# Varying a minibinder for RNA polymerase subunit delta

The target is DNA-directed RNA polymerase subunit delta from Mycoplasmatota, possibly just one domain of it.

Target sequence: MKTMINLAKEILNNTKDLEFEEIFLYVKEHLYERWVKDLPKLSDEEEKNLLTKKRGELYKLLTVDSNFKRLNDGKWTTQVVDSIF

Starting binder: MSEKEKIEKAIKEVEKILKKYGQGSEEGLEALKKLFSKIANEFSEEEFLKFIKALGLKHPDISMKILEMANKIKDLYFNN

Computed backbone of the complex, before any changes:
Amino acid sequence: MKTMINLAKEILNNTKDLEFEEIFLYVKEHLYERWVKDLPKLSDEEEKNLLTKKRGELYKLLTVDSNFKRLNDGKWTTQVVDSIF
Amino acid sequence: MSEKEKIEKAIKEVEKILKKYGQGSEEGLEALKKLFSKIANEFSEEEFLKFIKALGLKHPDISMKILEMANKIKDLYFNN
Repeated sequence: MKTMINLAKEILNNTKDLEFEEIFLYVKEHLYERWVKDLPKLSDEEEKNLLTKKRGELYKLLTVDSNFKRLNDGKWTTQVVDSIF
Repeated sequence: MSEKEKIEKAIKEVEKILKKYGQGSEEGLEALKKLFSKIANEFSEEEFLKFIKALGLKHPDISMKILEMANKIKDLYFNN
């Protein structure tokens, strides 16, 4: 039901500015079961690779989406952008 | 705004960018990436898929790079 971007917006709208890893841990807490549900048991290396992939996806979302802004200290926050629709 | 009106407006926004920049410029591609991101924020996955399909049907000469970008944005927003 919830997606990675929904969760990132939730935590940043409900707390102050956060480090990337803090946002990722919130996303992981909510989505990890979905990511692994159809997979055989992962080795430690396979899990590391999965999480690296998911961190990359979150980072791409935060950088492409105008609702997110990276601050000078490296933390992330939200900003309001005009709706097209 | 109805689903049909949303898709038609989204296609018109793509057309504005293509008219301004053409299909191959770095500036145009960056503008399209930002537009697809805005559309993905405001559409469901089903609406976005219909938009991609309608865009390709209306503009059969649209570059594969643009359609690939739209699909990558779709996956980034909805398949995670």

Every structure and outcome here is computed by a structural model, plausible but untested by experiment.

## Around the target's tail

What happens when the binder takes Lys38 to His, Phe43 to Ile and Phe78 to Leu?

Prediction: The variant ranks worse than the starting design, which stays the baseline. On helix 2, His38 keeps the target's Ile84, adds Val81 and hydrogen-bonds to the Asp82 backbone. Ile43 still meets target Phe85, and Leu78 grazes target Thr3. These contacts don't explain the decline.

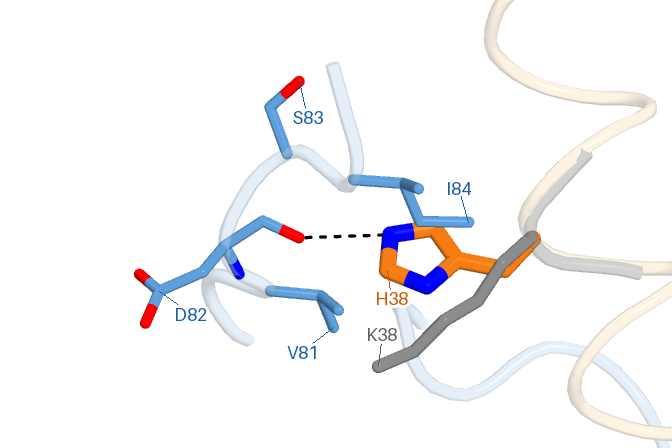
Lys38 to His beside target Val81, Asp82, Ser83 and Ile84, with the old side chain gray, the new one orange and target residues blue. The close-ups each come from a single predicted structure, whose polar contacts are dashed; a bond that most other predictions lack is treated as absent in the text.

How about Lys6 to Arg, Phe43 to Leu and Leu76 to Ile?

Prediction: This ranks far worse, and the model cannot place the binder reliably. Lys6 and Phe43 lie against target Phe85 in the baseline, and Leu76 against target Glu57, Lys60 and Leu61. Even conservative swaps may upset the fit when both patches change together.

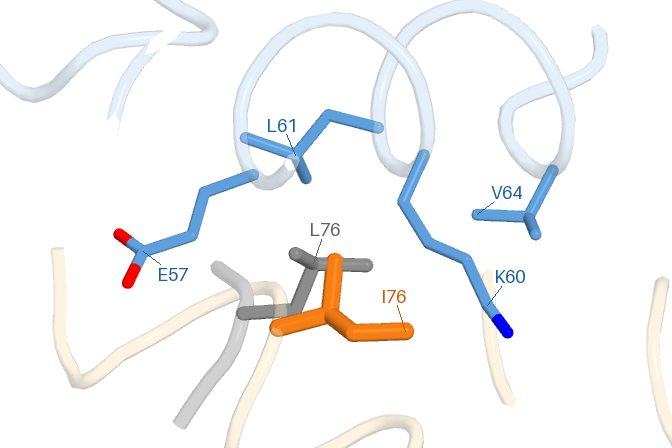
Leu76 to Ile near target Glu57, Lys60, Leu61 and Val64.

What do Lys6 to Met, Phe43 to Tyr and Phe78 to Tyr do?

Prediction: They rank far worse. Tyr43 keeps target Phe85, but Met6 only brushes it, binder Ala10 and Ile39 lose it, and binder Lys9 loses target Ile84. Position 78 still has no lasting contact. The hydrophobic cradle around the target's tail appears to loosen.

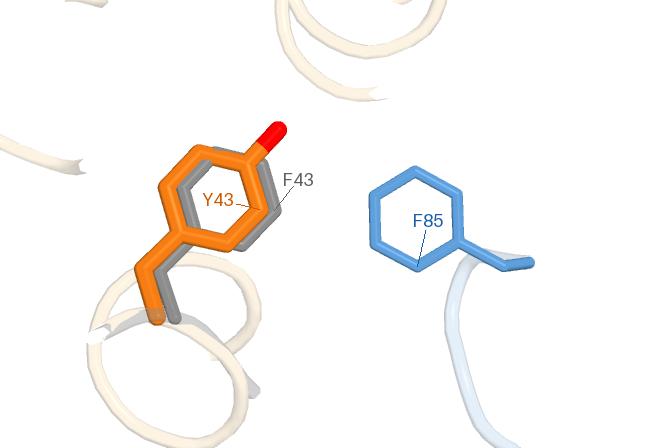
Phe43 to Tyr beside target Phe85.

And Glu30 to Lys, Ser37 to Ala and Lys38 to Gln, all on helix 2?

Prediction: This variant ranks better and becomes the baseline. Where Ser37 skimmed target Val64 and Asp65, Ala37 settles against Val64, plausibly because a methyl group suits that nonpolar neighbor. Gln38 keeps target Ile84, whose backbone gains a hydrogen bond from binder Lys9. Position 30 stays out of contact. The credit cannot be divided.

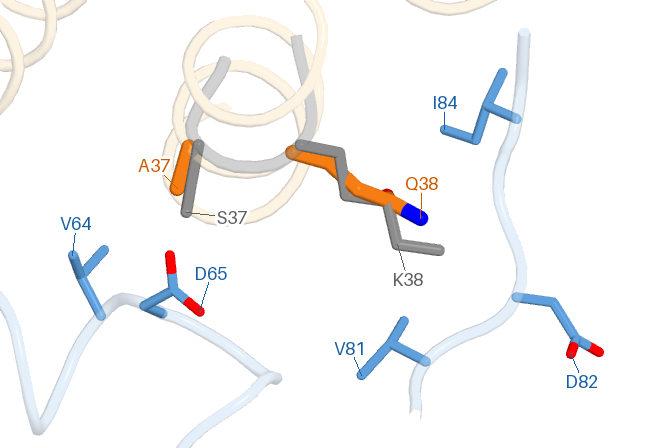
Lys38 to Gln and Ser37 to Ala, with target Val64, Asp65, Val81, Asp82 and Ile84.

## The target's Asp65 and Ser83

What follows from Lys9 to Val, Lys33 to Leu, Asn41 to Tyr and Tyr77 to Lys?

Prediction: The ranking is far worse, with no dependable pose. In the baseline, binder Lys9 touches the tail and Lys33 touches target Val64. Asn41 hydrogen-bonds to target Lys9 and Asp65, while Tyr77 bonds to Asp65 and covers target Ile5 and Leu61. Replacing both partners of Asp65 may be costly.

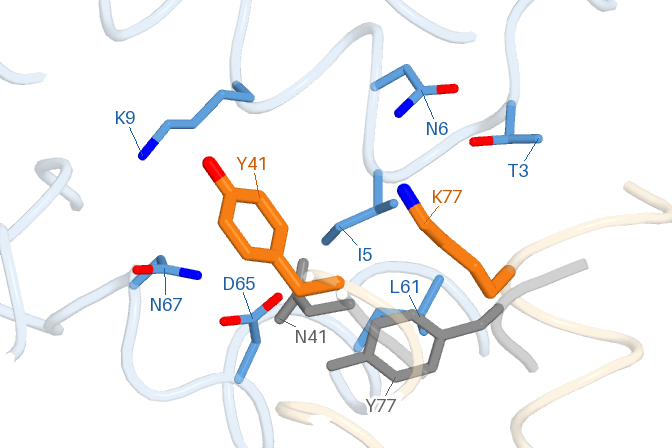
Tyr77 to Lys and Asn41 to Tyr among target Thr3, Ile5, Asn6, Lys9, Leu61, Asp65 and Asn67.

What if Tyr77 to Lys is paired with Glu42 to Arg?

Prediction: This too ranks far worse, its placement uncertain. Glu42 hydrogen-bonds to target Ser83 and the backbone of Ile84 and Phe85, an acceptor role that arginine is unlikely to fill. Lysine, meanwhile, lacks the broad ring of Tyr77.

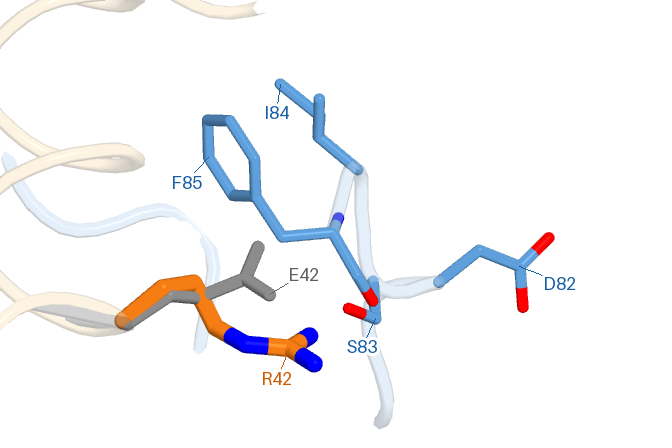
Glu42 to Arg, overlaid on the baseline's pose, with target Asp82, Ser83, Ile84 and Phe85.

How do Ala10 to Gly, Gln38 to Met, Glu42 to Ala and Asn80 to Ile fare?

Prediction: Together they rank far worse. Gly10 hardly reaches target Phe85, and Ala42 touches it without the glutamate's hydrogen bonds. Ile80 trades target Met4 for Met1 and Arg34, bonding through its backbone to Trp35 and Lys54. Binder Lys6 loses Phe85 and binder Lys9 its bond to Ile84. New contacts, from Met38 to Phe85 and binder Glu13 to Ile84, apparently don't compensate.

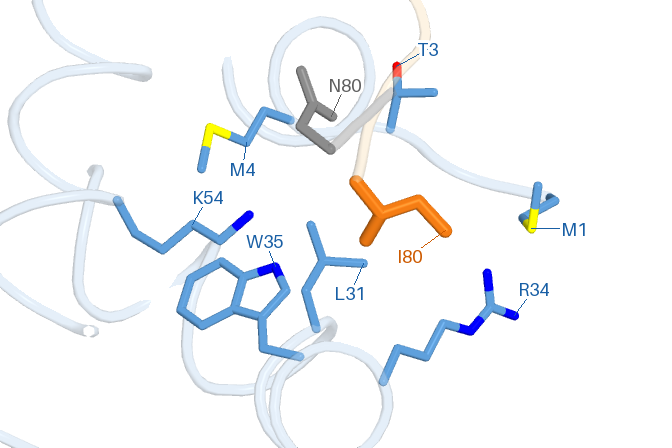
Asn80 to Ile among target Met1, Thr3, Met4, Leu31, Arg34, Trp35 and Lys54.

Where do Glu13 to Phe, Leu35 to Phe, Asn41 to Asp and Glu42 to Lys lead?

Prediction: They lead to a worse rank. Both phenylalanines firm up glancing contacts with target Ile84, but binder Gln38 loses it and Ala10 loses Phe85. Asp41 forms a salt bridge with target Lys9 and a hydrogen bond to Asn67, yet sits near Asp65, which probably repels it. Lys42 merely skims target Ser83, giving up the glutamate's bonds.

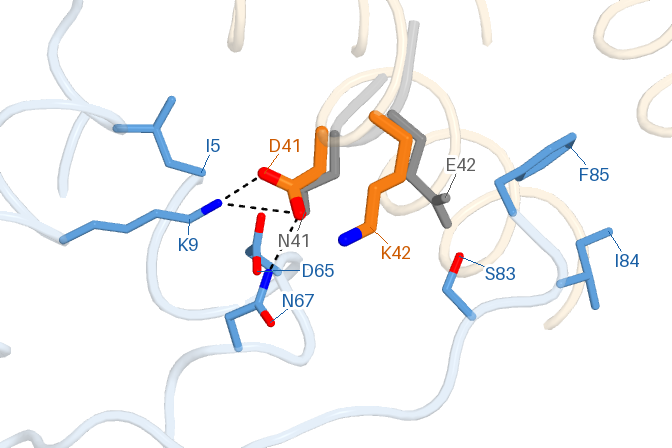
Asn41 to Asp and Glu42 to Lys, with target Ile5, Lys9, Asp65, Asn67, Ser83, Ile84 and Phe85.

## Helix 1 and helix 4

What is the effect of Lys9 to Glu with Lys33 to Arg?

Prediction: The pair ranks worse. Arg33 meets target Val64 as the lysine did. Glu9 keeps target Phe85 but loses Ile84, whose backbone carbonyl can accept a hydrogen bond from lysine but not from a carboxylate. Binder Lys6 also slips off Phe85.

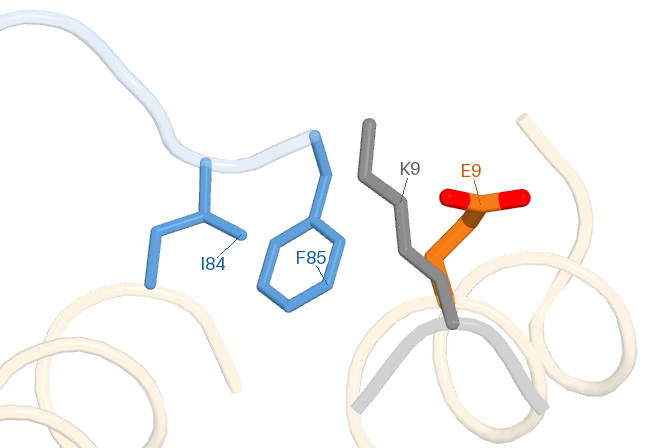
Lys9 to Glu beside target Ile84 and Phe85.

What about Lys6 to Gln, Leu76 to Tyr and Tyr77 to Ser?

Prediction: This variant ranks far worse, and no trustworthy complex emerges. Besides altering a neighbor of target Phe85, it reshapes both helix 4 residues that cover target Leu61. Serine is probably too short to replace Tyr77, and tyrosine may crowd position 76.

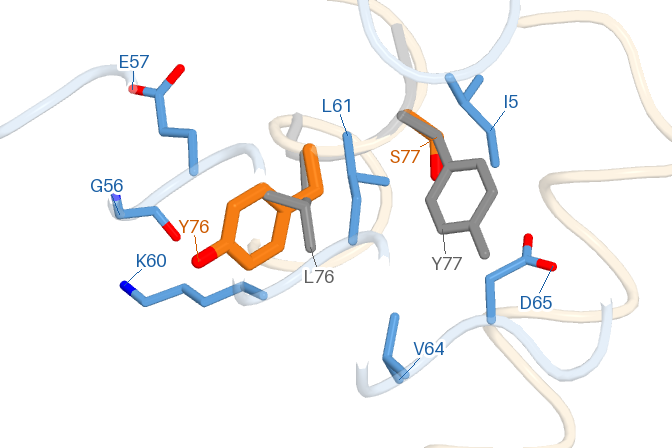
Tyr77 to Ser and Leu76 to Tyr, overlaid on the baseline's pose, with target Ile5, Gly56, Glu57, Lys60, Leu61, Val64 and Asp65.

How does the binder respond to Glu42 to Tyr, Phe43 to Met and Asn80 to Val?

Prediction: It ranks far worse, with its position unresolved. The substitutions remove the carboxylate that holds the tail, the ring against target Phe85 and the amide beside the backbone of target Met4. Any of these could matter.

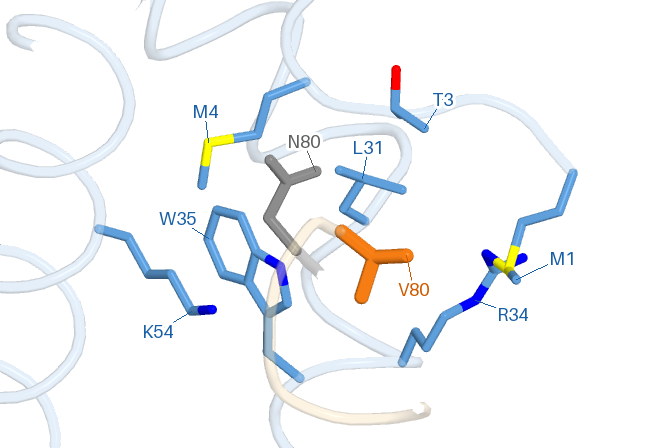
Asn80 to Val among target Met1, Thr3, Met4, Leu31, Arg34, Trp35 and Lys54.

What comes of Lys6 to Arg, Lys9 to Glu and Gln38 back to Lys?

Prediction: The combination ranks worse. Arg6 and Glu9 keep target Phe85, Lys38 adds a bond to the target's Asp82 backbone, and binder Glu42 gains Ile84. However, Glu9 again loses Ile84, and binder Met1, Ala10 and Ile39 all leave Phe85, suggesting a looser cradle.

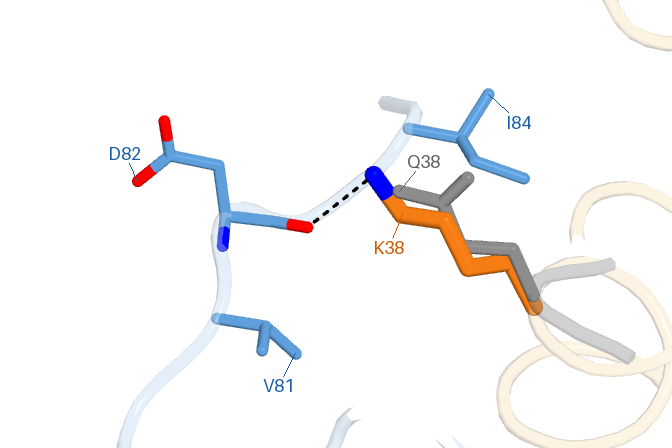
Gln38 to Lys near target Val81, Asp82 and Ile84.

And Met1 to Ile, Gln38 to Glu, Glu42 to Leu and Leu76 to Met?

Prediction: A worse rank results. Glu38 keeps target Ile84, and Met76 keeps Lys60 and Leu61 but drops Glu57. Leu42 touches target Phe85 without hydrogen bonds, while binder Ile1, Lys6 and Ala10 lose it and binder Lys9 loses Ile84. The tail seems less securely held.

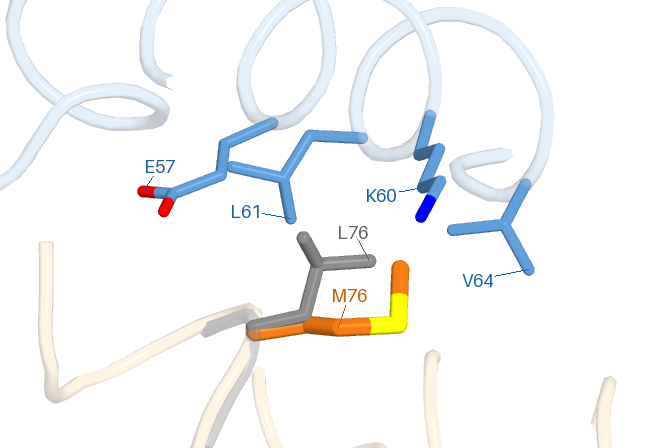
Leu76 to Met near target Glu57, Lys60, Leu61 and Val64.

What happens with Met1 to Trp, Gln38 to Leu and Leu76 to Ile?

Prediction: The variant ranks far worse and docks differently. Trp1 has no lasting contact, and Leu38 moves from target Ile84 to Glu46. Ile76 leaves the Leu61 patch for target Trp35, Asp38 and Leu39, with a backbone bond to Lys54. These contacts reflect the new pose more than any single side chain's preference.

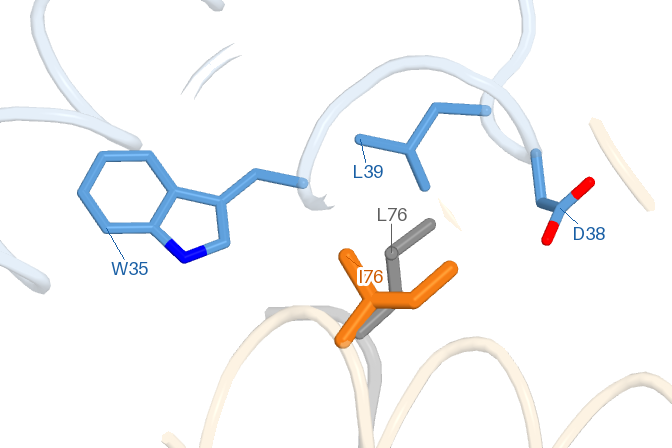
Leu76 to Ile, with the old binder overlaid on the new pose, near target Trp35, Asp38 and Leu39.

## Helix 2 and its neighbors

How do Lys33 to Pro, Leu35 to Val, Glu42 to Met and Leu76 to Asp compare with the baseline?

Prediction: They rank far worse, and the model settles on no pose. Proline beside target Val64 may distort helix 2, and valine shortens a residue that only grazed target Ile84. Met42 cannot reproduce the glutamate's bonds, and Asp76 would put an acid near target Glu57 and Leu61.

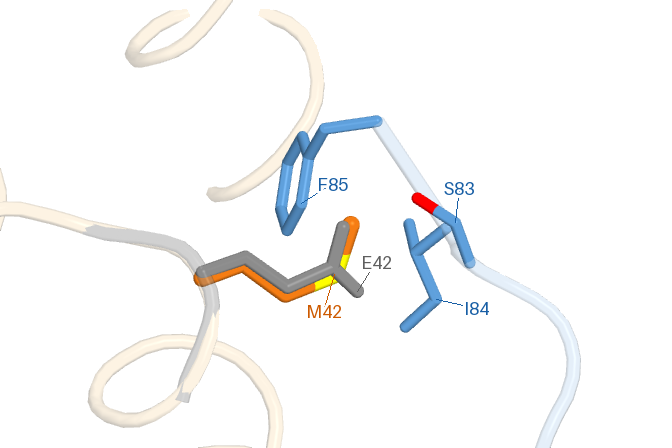
Glu42 to Met, overlaid on the baseline's pose, with target Ser83, Ile84 and Phe85.

What do Lys6 to Arg, Lys12 to Glu, Asn71 to Lys and Lys72 to Glu bring?

Prediction: They rank better and are carried forward. Arg6 rests against target Phe85 as the lysine did, and the other positions have no lasting target contact before or after. Binder Lys9 actually loses Ile84, and Glu42 its bond to the Phe85 backbone, so the contacts don't account for the gain.

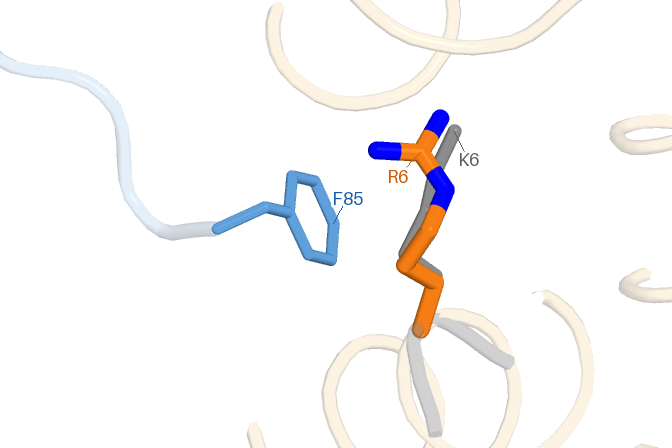
Lys6 to Arg beside target Phe85.

What about Lys33 to Ala with Gly56 to Ala?

Prediction: The pair ranks better and joins the baseline. Ala33 retains only a light touch on target Val64. Ala56 makes no lasting contact, though alanine may steady helix 3. Binder Glu72 now forms a salt bridge with target Lys60, and Gln38 bonds to the target's Asp82 backbone, while Glu42 loses its bond to Ile84. Neither substitution is tested alone.

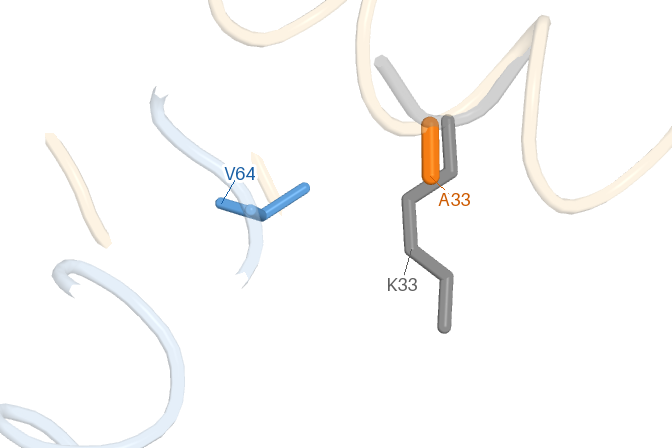
Lys33 to Ala beside target Val64.

## The interface as a whole

This last variant is the overall best, ranking far better than the start, with a confidently predicted interface. It carries Arg6, Glu12, Lys30, Ala33, Ala37, Gln38, Ala56, Lys71 and Glu72.

Final binder: MSEKERIEKAIEEVEKILKKYGQGSEEGLKALAKLFAQIANEFSEEEFLKFIKALALKHPDISMKILEMAKEIKDLYFNN

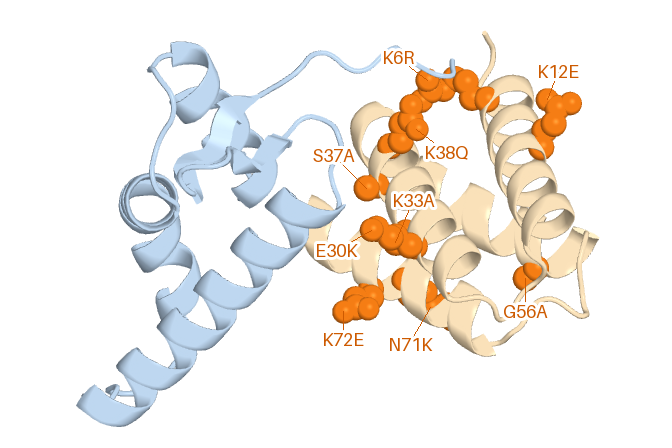
The final complex, with the target pale blue, the binder pale orange and side chains that differ from the start as orange spheres.

Because substitutions always come in groups, each preference is an inference. At the target's tail, the predictions favor enclosing Phe85 with nonpolar surface from binder Met1, Ala10, Ile39 and Phe43, plus long basic side chains at 6 and 9. They favor glutamate at 42, bonded to target Ser83, with Gln38 beside target Asp82 and Ile84.

On the target's helices, they favor a small nonpolar residue at 37 against Val64, leucine at 76 against Leu61, and tyrosine at 77, covering Ile5 and Leu61 while bonding to Asp65. Neutral amides suit 41, between target Lys9 and Asp65, and 80, beside target Met4. Glu72 can pair with target Lys60.

The predictions discourage an acid at binder position 9 and replacing Asn41, Glu42, Phe43, Leu76, Tyr77 or Asn80, since every variant that does so ranks worse. The variants that rank better leave those residues intact and adjust the positions around them.